The target was Mini-ribonuclease 3 from Clostridia.

Target sequence: MEHLTEKFDAQSLNALSTLTLAHVGDGVYELLARTHVARNGACRSKQMHSRTVALARAEAQSRAAHALIPHLTEEEQDVFRRGRNARPKTVPRHASSEEYAYATALEALFGWLYLSGRNERVLALWEIAREASEA

Starting binder sequence: NRFEEYIDEFADRFDRQFERFLEEADDEDREDIEAYREILQRRFSRLFAIFAEELEQMGDEEAEKLAKLYEQIMDARLEEHAQMVQEFIEAADQ

Structure prediction before any mutation:
Amino acid sequence: MEHLTEKFDAQSLNALSTLTLAHVGDGVYELLARTHVARNGACRSKQMHSRTVALARAEAQSRAAHALIPHLTEEEQDVFRRGRNARPKTVPRHASSEEYAYATALEALFGWLYLSGRNERVLALWEIAREASEA
Amino acid sequence: NRFEEYIDEFADRFDRQFERFLEEADDEDREDIEAYREILQRRFSRLFAIFAEELEQMGDEEAEKLAKLYEQIMDARLEEHAQMVQEFIEAADQ
């Protein structure tokens, strides 16, 4: 339990790959999206899935990422840029789109914030991201 | 290498499964299924990239053993997600 809640120090964070940050951030963002959907109305499971997917798809995350950029600190911009430049292989293999790059940047940022223990910042940026995704 | 061949075969299976789901689904469900396909493609692509990088850091014998484990994990994940999509398609409008 305590391993999962301890924040990473700067050296440990720097040892994590950008794709690992995005992997963690995907989970963080999914948790926030599902919690938001659950709070905003009784849904049958079909509607819960649809509303969560609408927030988590690359197009929506790209809109959210663009809305966040003016609010990012210099340190956050560095993490975001690392994520945008990360180009994982696809299934099937092909070059990622700009939407995928911005979605990856968003997830890397949220993973980095969570692992560094900046939970209030996670929630603040989530609200901006959510409003942009739902527009 | 063998793990890259697995990734290509996985992608083919994934694409065939989703093509079948889209043929079976009602018109109103197709946008959601396509969006879910996109999310899973991005997640799987990232996992495969993480796994491939890890395998490159080890010796061939060790890498082969770990790659087989990763393949088993990904096969199970593909089946799990296919079951979830099938249940979504079959859910009653209520």
């Amino acid at each position: 339990m305590e391993h999962l809640t301890e924040k990473f120090d700067a050296q440990s964070l720097n040892a994590l790959s950008t794709l690992t940050l995005a992997h963690v951030g995907d989970g963080v963002y999914e948790l926030l999206a599902r919690t938001h959907v659950a709070r905003n109305g009784a849904c049958r499971s079909k509607q819960m899935h649809s509303r969560t997917v609408a927030l988590a798809r690359a197009e929506a995350q790209s809109r959210a990422a663009h809305a966040l950029i003016p609010h990012l600190t210099e340190e956050e911009q560095d993490v975001f840029r690392r994520g945008r430049n990360a180009r994982p292989k696809t299934v099937p293999r092909h070059a990622s789109s700009e939407e995928y790059a911005y979605a990856t940047a968003l997830e890397a940022l949220f993973g980095w914030l969570y692992l560094s223990g900046r939970n209030e910042r996670v929630l603040a940026l989530w609200e901006i991201a959510r409003e942009a995704s739902e527009a | 290498n063998r793990f890259e061949e697995y990734i290509d075969e996985f992608a083919d299976r994934f694409d065939r499964q989703f093509e079948r789901f889209l043929e079976e689904a009602d018109d109103e469900d197709r946008e959601d299924i396509e969006a879910y396909r996109e999310i899973l493609q991005r997640r799987f692509s990232r996992l495969f990239a993480i796994f491939a990088e890890e395998l490159e850091q080890m010796g061939d014998e060790e890498a082969e053993k770990l790659a087989k484990l990763y393949e088993q994990i990904m096969d199970a994940r593909l089946e799990e997600h296919a079951q979830m999509v099938q249940e979504f398609i079959e859910a009653a409008d209520q």

All structures and outcomes described here are model predictions, and none has been checked by experiment.

## Round 1

The first substitution in the binder was D to T at position 32, in helix 2, where the aspartate hydrogen-bonded to and packed against target S50. The variant ranked higher and became the template, the design on which further substitutions were made. T32 still contacted S50 and also reached target V53, as did binder Y36. Threonine's methyl group probably suited the nonpolar valine better than a carboxylate did.

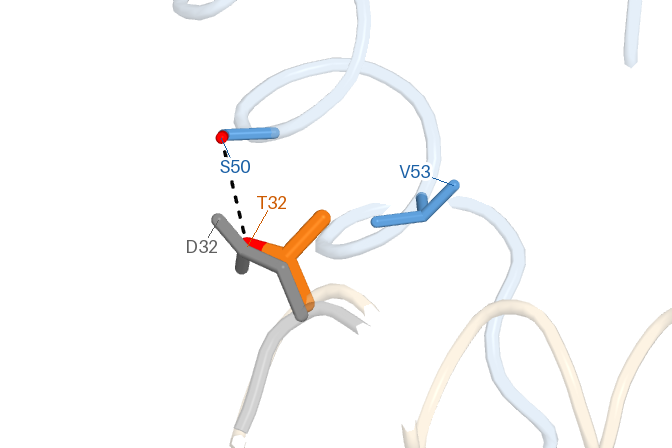
D to T at position 32 beside target S50 and V53, with the old side chain gray, the new one orange and target residues blue. Here and below, any dashes link polar atoms that lie close in one sampled model; only those that persist from model to model count as bonds in the text.

## Round 2

The substitutions were D to L at position 15, D to Q at 29, I to V at 50 and A to I at 91. D15 had grazed target H94, and I50 had rested on L19. Target K46 had formed a salt bridge with D29 and a hydrogen bond with the backbone of A91. Computed binding fell sharply, and the template was kept. No reliable complex was predicted. Losing the salt bridge or shortening the contact with L19 may have contributed, but neither was isolated.

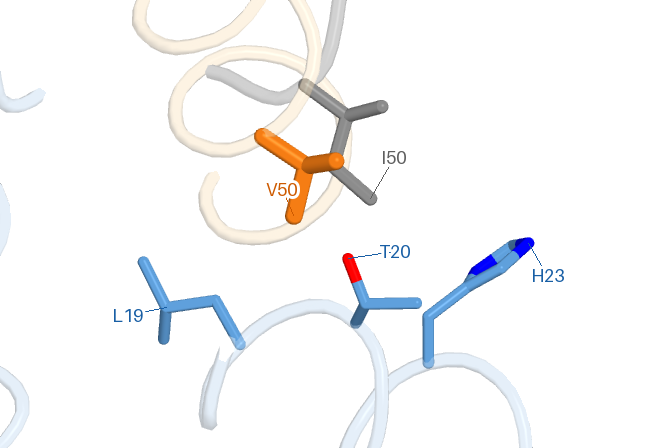
I to V at position 50, with target L19, T20 and H23.

## Round 3

This round combined Y to E at position 36, R to E at 42 and D to N at 93. Y36 had packed on target V53, and D93 had paired with K46. R42 had hydrogen-bonded to target Q61, lain against Y100 and formed a salt bridge with E107. The set was predicted to be strongly deleterious and was dropped. The binder could not be placed with confidence, plausibly because E42 would repel target E107 and E36 would put charge against a valine.

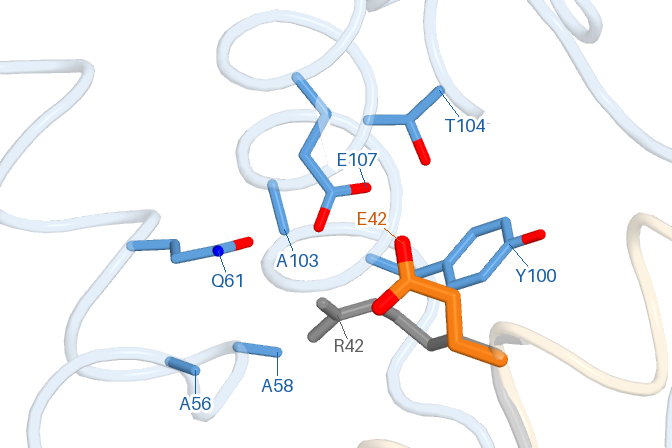
R to E at position 42, overlaid on the template's pose near target Q61, Y100 and E107.

## Round 4

The substitutions were G to P at loop position 59, E to A at 80 in helix 3 and Q to N at 94. Only Q94 had approached the target, brushing R44 and Q47. The predicted effect was neutral, so the template stood. None of the new residues made a lasting contact, consistent with positions outside the main interface.

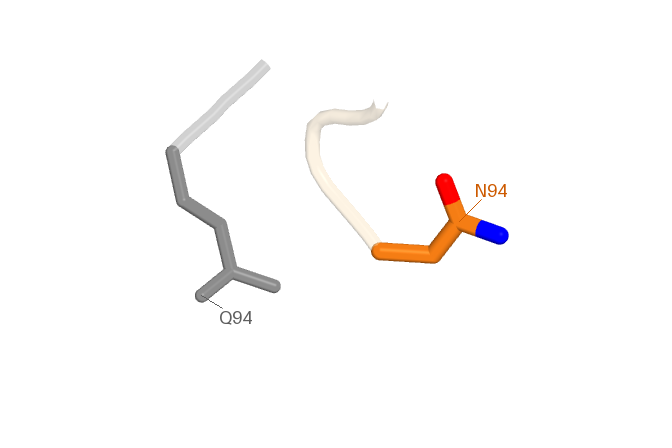
Q to N at position 94, with the old binder overlaid on the new pose and no target residue close enough to draw.

## Round 5

The binder received L to A at position 40, Q to R at 41, R to I at 46 and M to Q at 84. L40 had no stable target contact, Q41 had packed on P92, and M84 had grazed H49. R46 had lain against target L19, A22 and H23 and paired with E107. The variant ranked about level with the template and was not adopted. I46 retained the L19 contact, while R41 and Q84 touched the target only lightly. Binder Y36 gained a hydrogen bond to H49, and binder E38 packed on Y100. The salt bridge from position 46 thus appeared dispensable, or was offset by these gains.

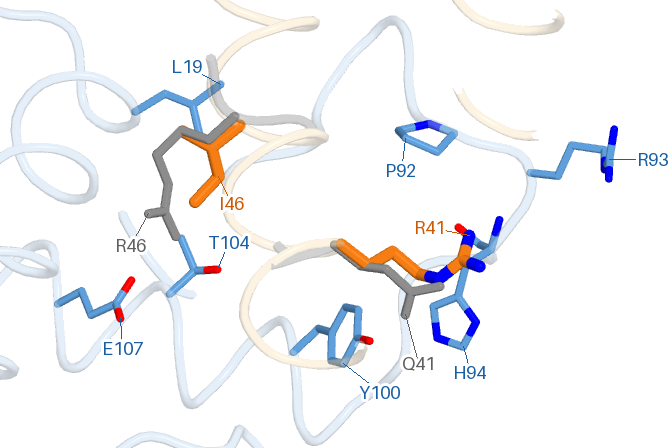
R to I at position 46 and Q to R at 41, with target residues including L19, P92, Y100 and E107.

## Round 6

Q to N at position 94 was tried alone, at the C-terminal residue that skimmed target R44 and Q47. Computed binding was essentially unchanged, and the template remained. N94 lightly touched the same residues and K46, suggesting that the length of this amide mattered little.

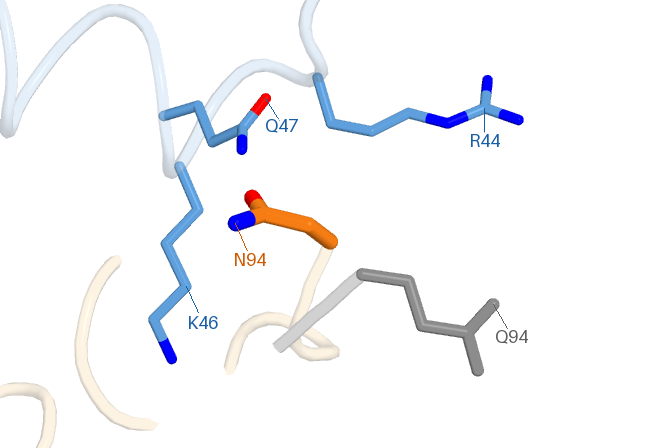
Q to N at position 94, near target R44, K46 and Q47.

## Round 7

The substitutions were D to N at position 15, A to G at 35, S to G at 45 and Q to N at 94. A35 had packed on target V53 and R57, while S45 had hydrogen-bonded to the T90 backbone and contacted P92. D15 and Q94 had made only glancing contacts. The set was expected neither to help nor to hurt and was not kept. Both glycines made only faint contact, and binder E38 left target A58. New packing of binder A11 on P92 and binder Q41 on H94 may have compensated.

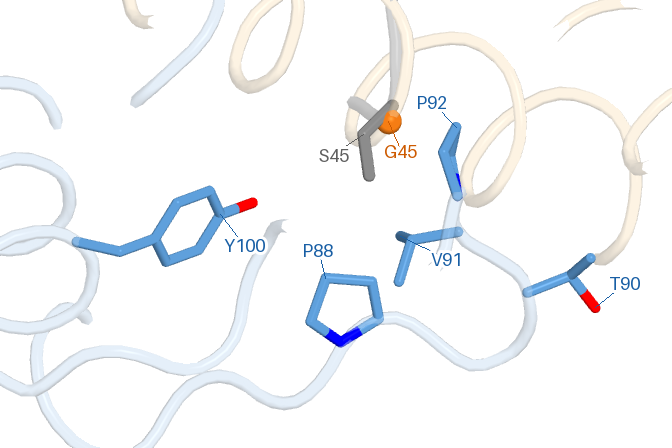
S to G at position 45, beside target P88, T90, V91, P92 and Y100.

## Round 8

This variant carried I to Q at position 7, D to S at 29, E to S at 38 and R to Q at 42. I7 had grazed target T90, and E38 had packed on A58 and hydrogen-bonded to its backbone. D29 and R42 had formed salt bridges with target K46 and E107, respectively. The variant ranked far lower and was discarded. It yielded no dependable binding geometry, possibly because neutral residues could replace neither charge pair.

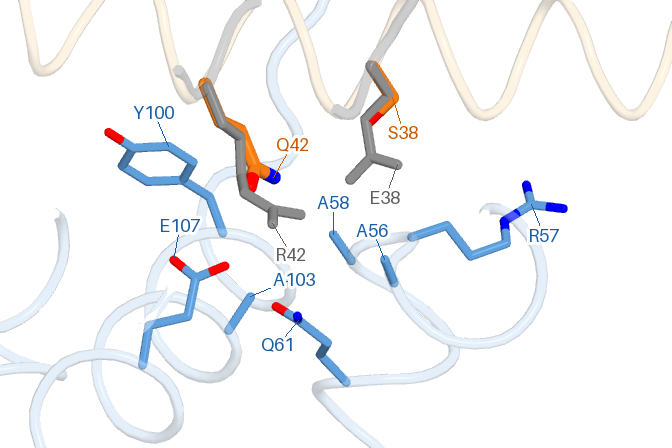
R to Q at position 42 and E to S at 38, overlaid on the template's pose near target A58, Q61, Y100 and E107.

## Round 9

The substitutions were E to Q at position 38, Q to E at 41, R to E at 42 and I to L at 50. The original residues had contacted target A58, P92, the Q61/Y100/E107 site and L19, respectively. The combination was expected to hurt greatly, leaving the template in place. The position of the binder was again uncertain. Charge reversal at 42, shared with round 3, was the likeliest cause, though not a proven one.

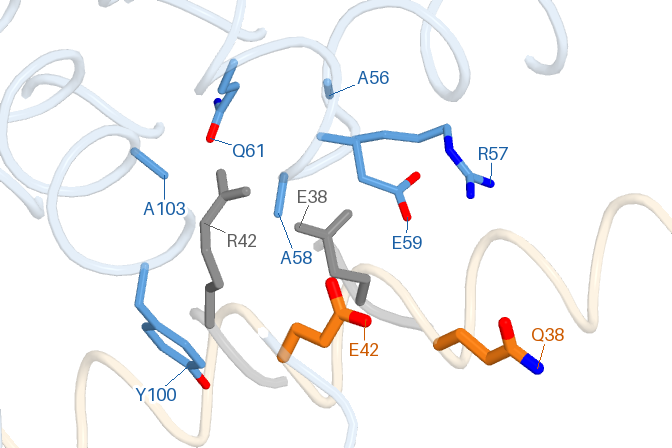
R to E at position 42 and E to Q at 38, with target residues including A58, E59, Q61 and Y100.

## Round 10

The binder received R to M at position 46, I to N at 50 and I to L at 89. R46 and I50 had both packed on target L19, with R46 also reaching A22, H23 and E107. I89 had brushed K46. The variant was inferior by the score and was set aside. M46 packed only on target A22, N50 merely skimmed L19 and its neighbors, and L89 behaved like its predecessor. Binder S45 gained packing on T90, while binder E38 lost its hydrogen bond to A58. Leaving L19 without a close nonpolar partner was a plausible cost.

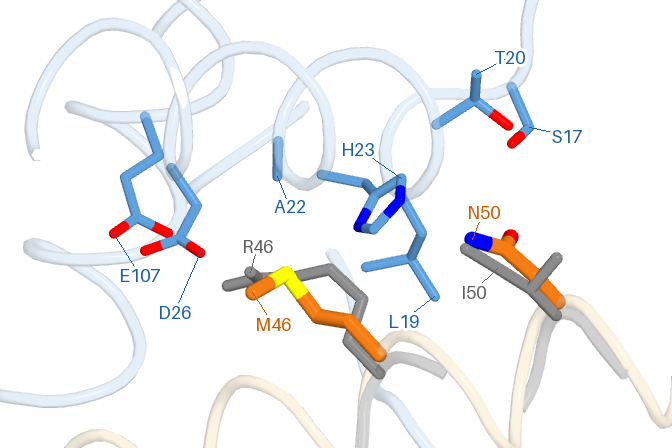
R to M at position 46 and I to N at 50, with target residues including L19, A22, H23 and E107.

## Round 11

The only substitution was I to W at position 50, where isoleucine had rested on target L19. Computed binding went down, and the isoleucine stayed. W50 packed on target T20 and H23 instead, while binder Y36 lost V53 and binder E38 lost A58. The bulky ring probably shifted helix 2, disturbing contacts several turns away.

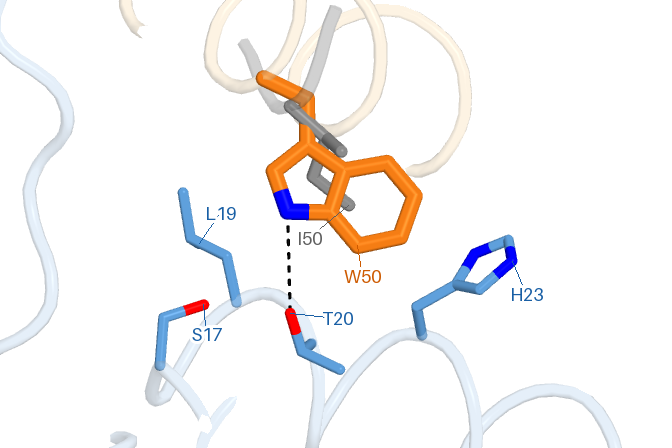
I to W at position 50, with target S17, L19, T20 and H23.

## Round 12

The substitutions were E to D at position 38, R to I at 46 and D to N at 93. E38 had contacted target A58, R46 had spanned L19, A22, H23 and E107, and D93 had paired with K46. The set was predicted to be beneficial, and all three entered the template. I46 packed on target L19, D38 and N93 had no persistent contacts, and binder R43 stopped packing on D26. These contacts did not explain the gain. Isoleucine may suit the leucine, but its inclusion in round 5 had brought no net improvement.

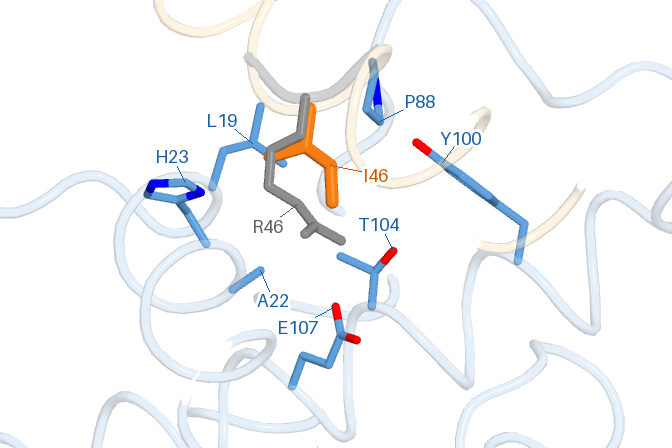
R to I at position 46, with target residues including L19, A22, H23, P88 and E107.

## Round 13

This round combined D to E at position 15, E to D at 19, A to G at 35 and Q to R at 41. In the current template, D15 had formed a salt bridge with target R93, and E19 had no regular partner. A35 had packed on target V53 and R57, and Q41 on P92. Computed binding went up, and the variant became the template. E15 packed on target P92, and binder S45 gained a hydrogen bond to the V91 backbone. G35 and R41 made only light contacts, and D19 none that lasted. A better fit to this target loop was possible, but no single substitution could be credited.

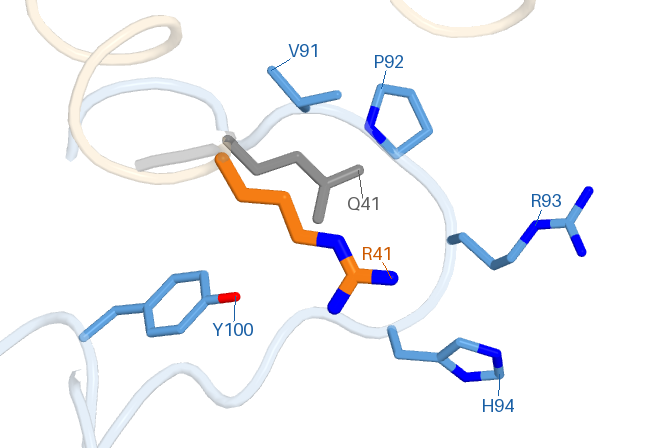
Q to R at position 41, near target V91, P92, R93, H94 and Y100.

## Round 14

The substitutions were I to M at position 39, R to S at 43 and A to G at 91. I39 had packed on target V53, A56 and R57, R43 had formed salt bridges with D26 and E30, and the A91 backbone had hydrogen-bonded to K46. The variant was far inferior by the score and was rejected. M39 kept the same partners, but S43 offered only a hydrogen bond to D26. G91 scarcely reached K46, and binder D38 lost its packing on Y100. Removing the positive charge that faced the target's acidic pair was probably the main cost.

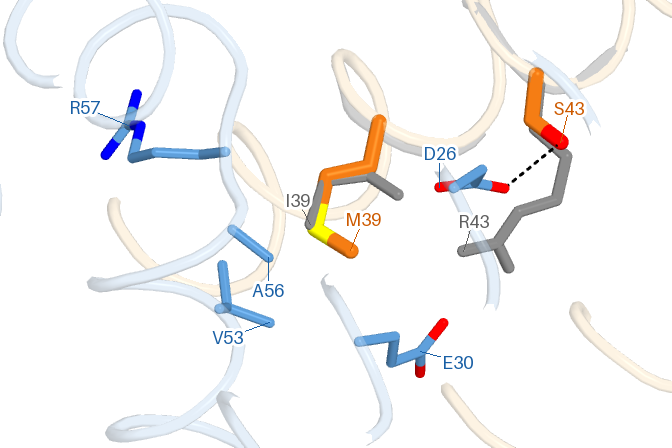
I to M at position 39 and R to S at 43, with target D26, E30, V53, A56 and R57.

## Round 15

The binder received A to E at position 11, D to V at 38 and R to E at 42. A11 had packed on target V91, and D38 by now hydrogen-bonded to Y100. R42 had engaged target Q61, Y100, A103, T104 and E107. The predicted effect was strongly deleterious, and the template was retained. No trustworthy complex emerged, as with every earlier replacement of R42. Placing a charge against target V91 may have added to the penalty.

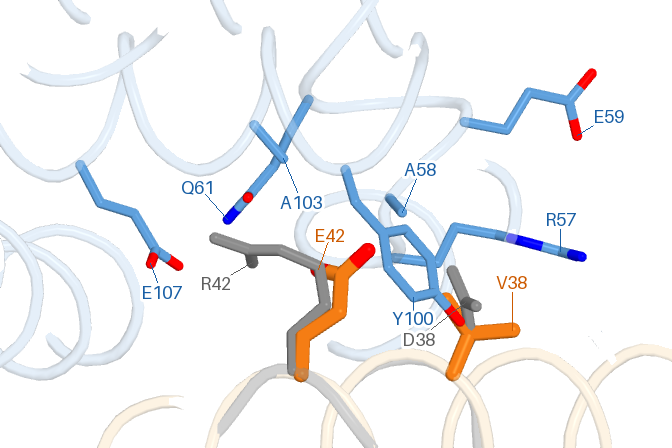
R to E at position 42 and D to V at 38, overlaid on the template's pose near target A58, Q61, Y100 and E107.

## Round 16

The substitutions were R to Y at position 41, A to I at 49 and I to E at 50. R41 had skimmed target V91, P92, H94 and Y100, A49 had packed on P88, and I50 on L19 and H23. The variant ranked much lower and was not carried forward. Y41 hydrogen-bonded to target T90 and the V91 backbone, I49 reached L19, R87 and P88, and helix 1 gained contacts with K89 and T90. However, E50 retained only L19, and binder E31, Y36 and S45 lost interactions with R57, H49 and V91, respectively. A carboxylate against leucine, or crowding by the larger side chains, may have outweighed the added contacts.

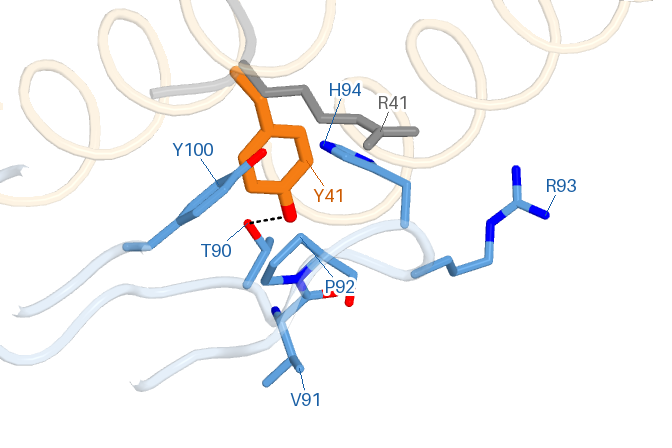
R to Y at position 41, with target T90, V91, P92, R93, H94 and Y100.

## Final design and target preferences

The best design came from round 13 and ranked far above the starting binder, with a confidently predicted interface. It carried E15, D19, T32, G35, D38, R41, I46 and N93.

Final binder sequence: NRFEEYIDEFADRFERQFDRFLEEADDEDRETIEGYRDILRRRFSILFAIFAEELEQMGDEEAEKLAKLYEQIMDARLEEHAQMVQEFIEAANQ

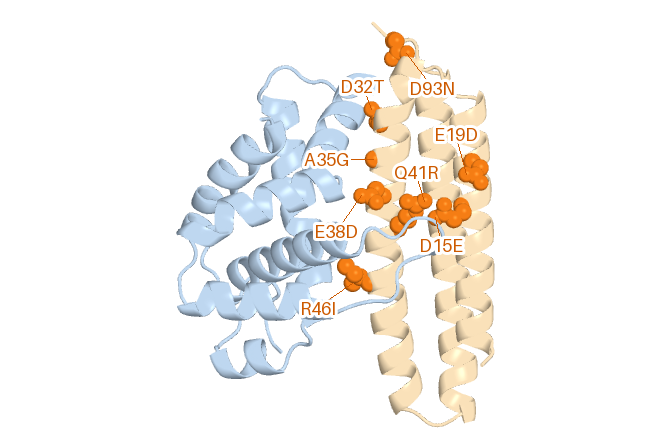
The final complex, with the target pale blue, the binder pale orange and side chains that differ from the start as orange spheres.

The predictions favored an interface carried by helix 2, with arginine at binder position 42 facing target Q61, Y100 and E107, and at 43 facing D26 and E30. Every variant lacking either arginine ranked far lower, although each included other substitutions. Acidic binder residues at 29 and 31 complemented target K46 and R57.

Around target S50 and V53, the predictions favored threonine at binder position 32, the only gain traced to a single substitution, alongside Y36 and I39. Target L19 and H23 were best served by medium-sized nonpolar side chains, with isoleucine at 46 and 50. Small binder residues at 11, 45 and 49 lay against the target loop from P88 to P92, and binder F88 packed on K46 and H49. Positions 40, 59, 80 and 94 tolerated the changes tried.

The predictions argued against removing or reversing the charges at 42 and 43, against tryptophan at 50 and, less directly, against polar residues there. Additional contacts did not by themselves raise computed binding.